Q: Which surface of the target does the binder cover?

A: The modelled site on UPF0179 protein Maeo_1037, from Methanococcus aeolicus, spans a short helix and nearby loops and strands. All structures and outcomes here are computed predictions, not assay results.

Q: The target sequence is: MDKRITLIGSKIAKTGNEFIYCGVLEECSECRFKKICHDGLIVGKRYRIVSVRSAKHPCIAYGDGVKVIEVEPSNNFTILIESKKALEGLTLSHSDIQCNNILCKYYNLCHSEGMPEKYKIMELHEKIKCPKGNSLIKATVSTIN

The starting antibody Fv is: VH: QVQLQESGPGLVKPSQTLSLTCTVSGYSISSGYYWHWIRQHPGKGLEWIGSIFYEGDTYYNPSLKSLVTISADTSKNQFSLKLSSVTAADTAVYYCARDYDEGDSPYYMDVWGQGTTVTVSS VL: DIQMTQSPSSVSASVGDRVTITCKASQGIRTYVAWYQQKPGKAPEPLIYEASTLQSGVPSRFSGSGSGTDFTLTISSLQPEDFATYYCQQARSFPLTFGQGTKLEIK

How are residues labelled?

A: Numbering is sequential along each chain. H: and L: mark the binder's heavy and light chains, and target residues have no prefix.

Q: What do L:F94W and L:L96P, both in CDR-L3, do in the first round?

A: Predicted affinity is far higher, and this becomes the working design. The starting Fv has no reliable placement on the target. Now L:W94 rests against L87, G89 and L90, with a backbone-to-backbone hydrogen bond to E88. L:P96 makes no lasting contact, though proline may stiffen the loop in a useful shape. This round cannot separate the two mutations.

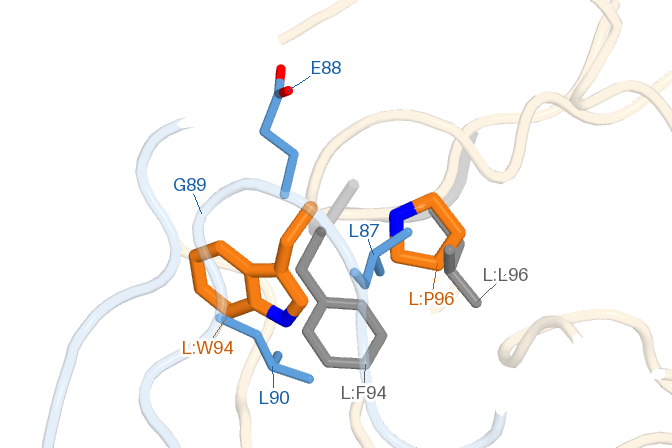
L:F94W and L:L96P near L87, E88, G89 and L90, with the old binder overlaid on the new pose, old side chains gray, new ones orange and target residues blue. The close-ups each come from a single predicted structure, whose polar contacts are dashed; the text follows the consensus of the predictions, so the two can differ.

Q: What about H:D101E and H:P106T in CDR-H3?

A: The pair underperforms badly in silico and is dropped. H:P106 had nestled against K84 and A86 while H:D101 grazed K84, and now no dependable pose emerges. Losing proline's rigid ring may unsettle the loop, but the longer acid could also contribute.

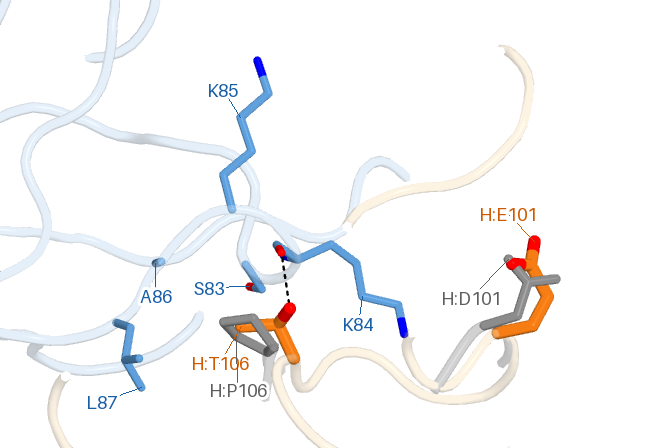
H:P106T and H:D101E beside target residues S83 to L87.

Q: And H:D57E in CDR-H2 with H:P106Y?

A: The predicted effect is strongly negative, so neither is kept. H:D57 had hydrogen-bonded to S93 and H:P106 had met K84 and A86, but the binder's placement becomes uncertain. Both variants lacking this proline fare poorly, which suggests that it matters, although each carries another mutation.

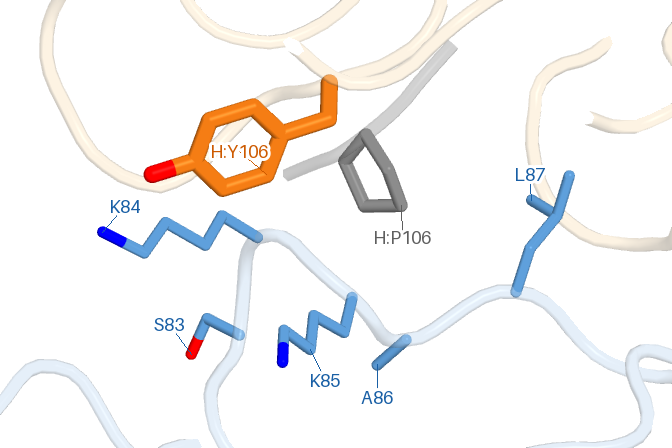
H:P106Y beside target residues S83 to L87.

Q: How does H:F53W in CDR-H2 fare with the reversal L:W94F?

A: It is superior by the score, and both carry forward. H:F53 lay against K85 alone, whereas the broader tryptophan also reaches E82 and K84. Meanwhile H:Y33 loses its contacts with E82 and K85. L:F94 makes the same contacts as L:W94, so the pose evidently does not need tryptophan there.

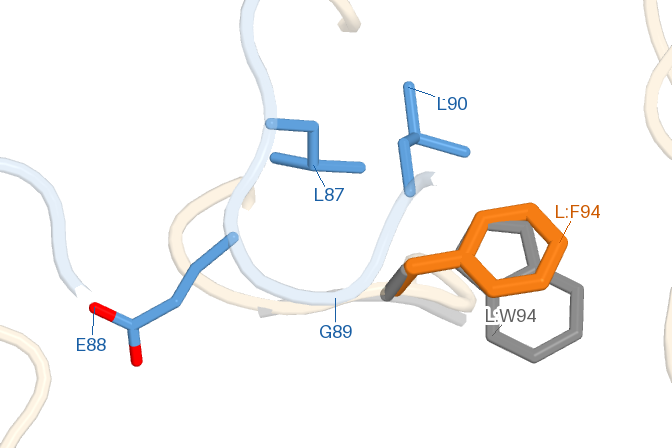
L:W94F with L87, E88, G89 and L90.

Q: What follows from reverting with H:W53F and adding H:Y100W in CDR-H3?

A: Predicted affinity is slightly higher, making this the working design. H:F53 retreats to K85, and H:Y33 recovers its hydrogen bond to E82 and its packing against E82 and K85. H:W100 only brushes K84, where H:Y100 made a backbone hydrogen bond, and the salt bridge from H:D99 to K84 disappears. These trades do not clearly explain the gain. Only L:L96P and H:Y100W now differ from the start, hinting that the proline mattered in the first round.

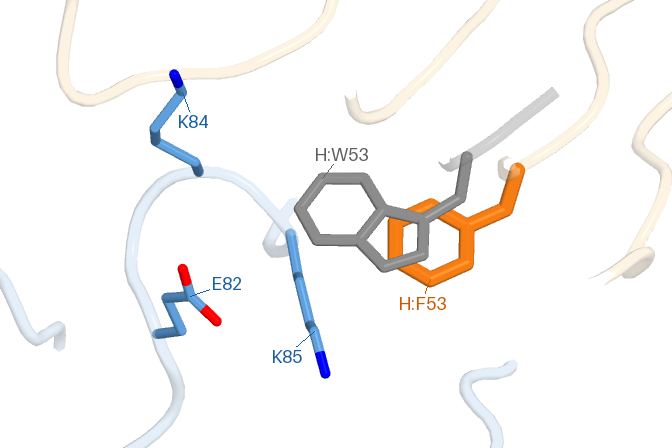
H:W53F with E82, K84 and K85.

Q: What happens with H:S105H in CDR-H3, L:Y32W in CDR-L1 and L:S93N in CDR-L3?

A: The predicted effect is neutral, and the working design stands. L:W32 lies against L124 and I137, where tyrosine only skimmed K127 and I137. However, H:H105 gives up serine's hydrogen bond to K127 for glancing contact with S83, K84 and A86, and L:N93 trades a hydrogen bond to E88 for packing. Elsewhere, hydrogen bonds form to K84 and S93, while H:D104 loses contacts with S83 and K127 and H:F53 leaves K85. Gains and losses plausibly cancel.

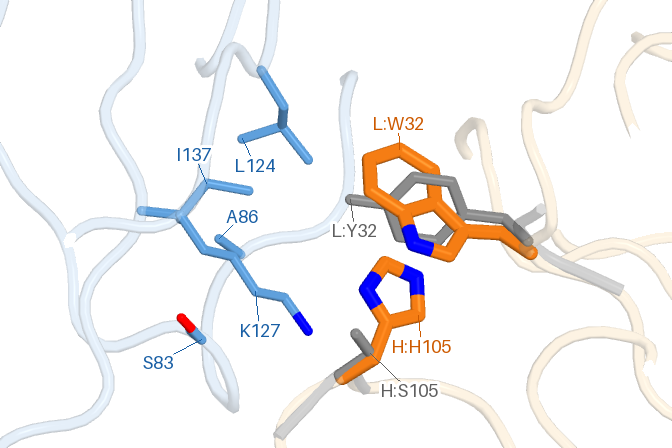
H:S105H and L:Y32W among S83, A86, L124, K127 and I137.

Q: What about H:Y34E in CDR-H1, L:R30H in CDR-L1, and L:R92W and L:F94M in CDR-L3?

A: Together they are predicted to diminish binding sharply, and all are discarded. No trustworthy pose remains. H:Y34 had lain against K85 and L90 and bonded to the K85 backbone, while L:R30 bonded to the backbones of L124 and H125. L:R92 formed a salt bridge with E88, and L:F94 covered L87, G89 and L90. Removing those rings and that charge pairing probably costs too much, but no single mutation can be blamed.

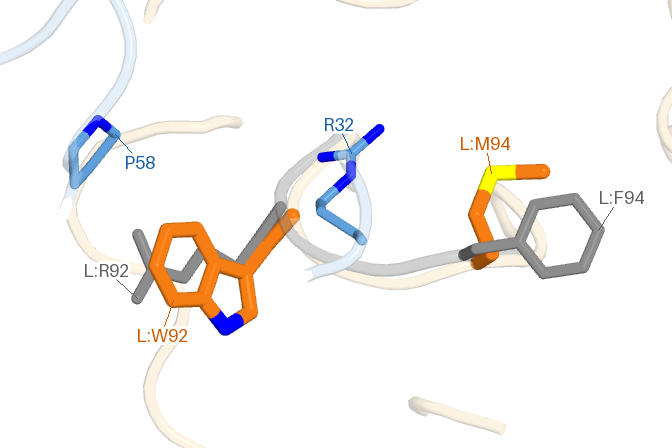
L:R92W and L:F94M with target R32 and P58, the old binder overlaid on the new pose.

Q: Suppose H:S105H and L:Y32W come with L:E50Y in CDR-L2?

A: Predicted affinity is about the same, so none is adopted. L:W32 settles against L124, and H:D57 gains a bond to the S93 backbone. K127, though, loses its salt bridge with L:E50, its hydrogen bond with H:S105 and its packing with H:D104. Those losses, with others at S83 and K85, may offset the gains.

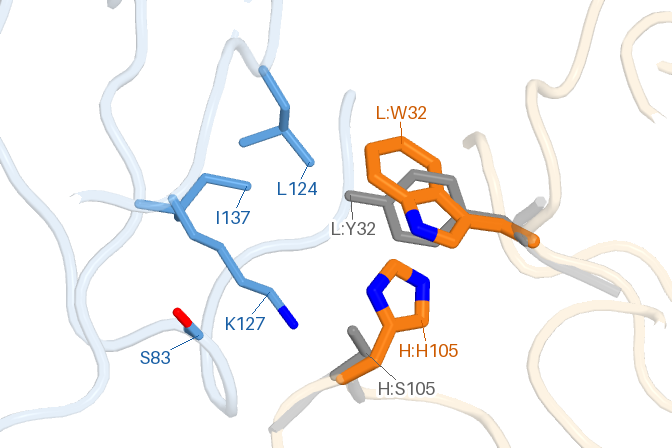
H:S105H and L:Y32W with S83, L124, K127 and I137.

Q: And H:S105H and L:Y32W with H:I29F in CDR-H1, H:Y54W in CDR-H2 and L:V33L in CDR-L1?

A: This set slightly outperforms in silico, and all five enter the working design. L:W32 again meets L124, and L:S93 gains packing against E88. H:H105, H:D104 and L:E50 lose contacts with K127. The other three mutated positions have no persistent target contact before or after. They might adjust loop shape, but the contacts leave the small gain unexplained.

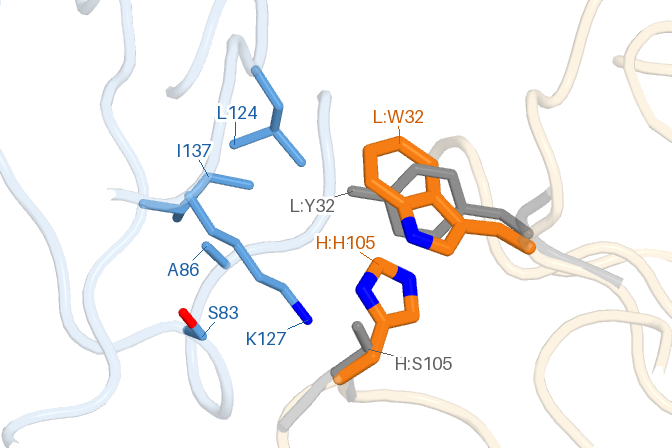
H:S105H and L:Y32W near S83, A86, L124, K127 and I137.

Q: What comes of H:W54Y and L:E50Y with H:Y108A in CDR-H3?

A: The variant is level by the score and is not retained. None of these positions steadily engages the target in either form, which may explain the tolerance. Elsewhere, L:W32 picks up I137 and L:S93 loses its packing against E88.

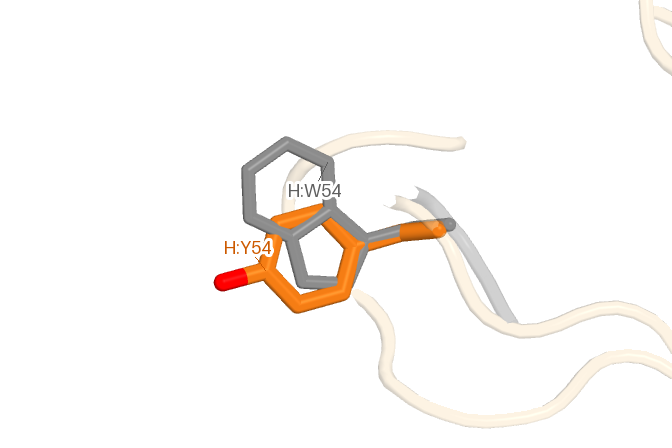
H:W54Y, with no target residue near enough to draw.

Q: How about H:W54Y with its neighbour H:E55S and L:K24R in CDR-L1?

A: Predicted binding hardly moves, and the working design stays. H:Y54 now brushes K85 and L:W32 adds I137, but the other two mutated positions remain without stable contacts.

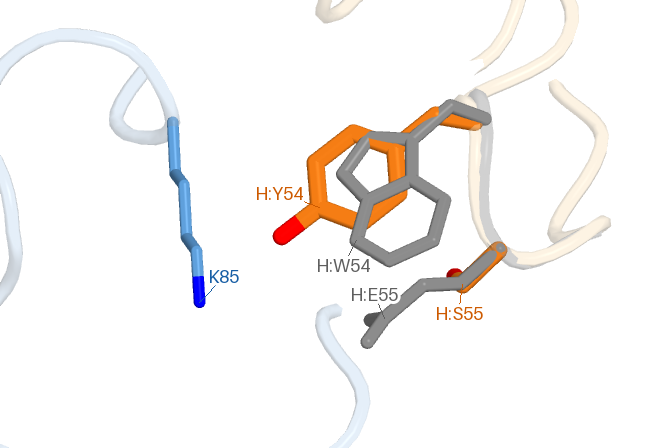
H:W54Y and H:E55S near K85.

Q: What do H:Y59M in CDR-H2, H:G103Y in CDR-H3 and L:A91M in CDR-L3 do?

A: The result is inferior by the score and is set aside. Methionine preserves the packing of H:Y59 against L90 but lacks its hydroxyl, and the hydrogen bond to the T91 backbone goes. Despite their added bulk, H:Y103 and L:M91 still only graze K84 and L87, respectively. Other contacts shift both ways, so the lost bond is just one possible cause.

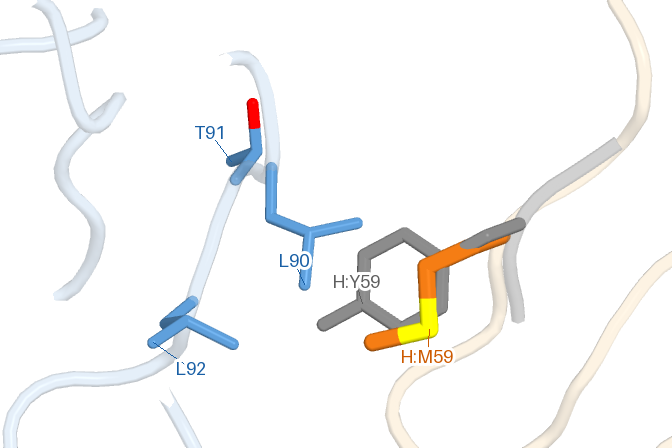
H:Y59M with L90, T91 and L92.

Q: And H:W54Y with only L:K24R?

A: The predicted effect is negligible, and neither carries forward. Neither position holds a target contact before or after, and the swaps preserve aromatic character and positive charge, respectively.

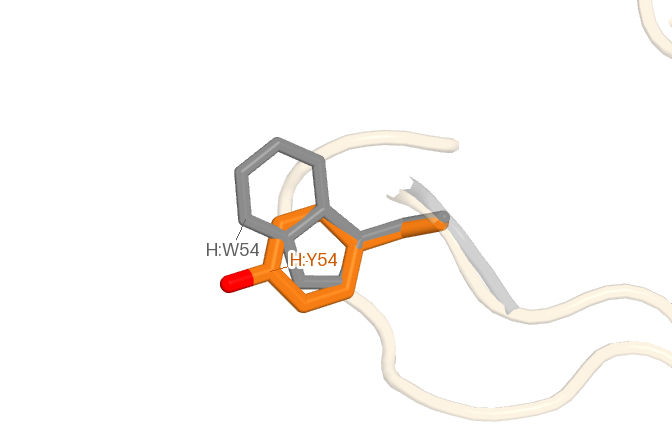
H:W54Y, with no target residue within drawing range.

Q: What does L:R30W do alone?

A: It ties in silico, so arginine stays. The hydrogen bond to the H125 backbone gives way to faint contact with L124 and H125. Meanwhile H:D57 gains a salt bridge with K118, L:W32 reaches I137, and L:S93 switches from packing to hydrogen bonding with E88. The arginine's bond seems dispensable, or else is compensated.

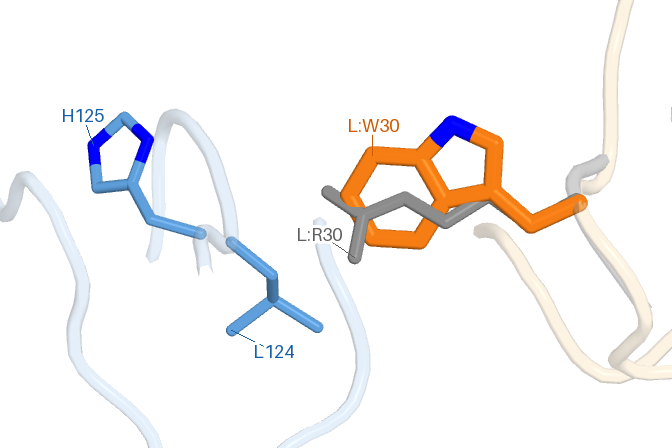
L:R30W beside L124 and H125.

Q: Which design is best overall?

A: The working design from round nine, whose predicted affinity is far higher than the start's and whose interface is confidently modelled. It carries H:I29F, H:Y54W, H:Y100W, H:S105H, L:Y32W, L:V33L and L:L96P.

Its sequence is: VH: QVQLQESGPGLVKPSQTLSLTCTVSGYSFSSGYYWHWIRQHPGKGLEWIGSIFWEGDTYYNPSLKSLVTISADTSKNQFSLKLSSVTAADTAVYYCARDWDEGDHPYYMDVWGQGTTVTVSS VL: DIQMTQSPSSVSASVGDRVTITCKASQGIRTWLAWYQQKPGKAPEPLIYEASTLQSGVPSRFSGSGSGTDFTLTISSLQPEDFATYYCQQARSFPPTFGQGTKLEIK

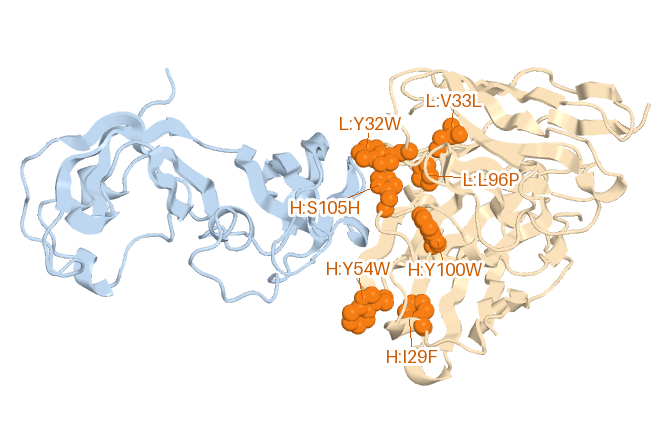
The whole complex, with the target pale blue, the binder pale orange and side chains that differ from the start as orange spheres.

Q: So what does this target want from a binder?

A: The predictions favor rings over the stretch from K84 to L90. H:Y33, H:Y34 and H:F53 gather around K85, whose long side chain offers nonpolar surface. H:P106 fits against K84, A86 and L87, while H:Y107 and L:F94 cover L87 and L90. Tryptophan also serves in place of H:F53 or L:F94, and L:W32 extends the packing to L124. Tyrosine suits H:Y33, H:Y34 and H:Y59, which also hydrogen-bond to E82 and the backbones of K85 and T91, respectively.

Around that core, the models favor complementary polar groups: L:R92 against E88, H:D104 against K127 and S135, and H:D57 against S93. L:P96 appears worth keeping, probably for loop shape.

They disfavor the combinations that replace H:P106, that strip H:Y34, L:R92 and L:F94 together, or that remove H:Y59 while enlarging H:G103 and L:A91. Swaps at peripheral positions such as H:E55 and L:K24 leave predicted binding about where it is.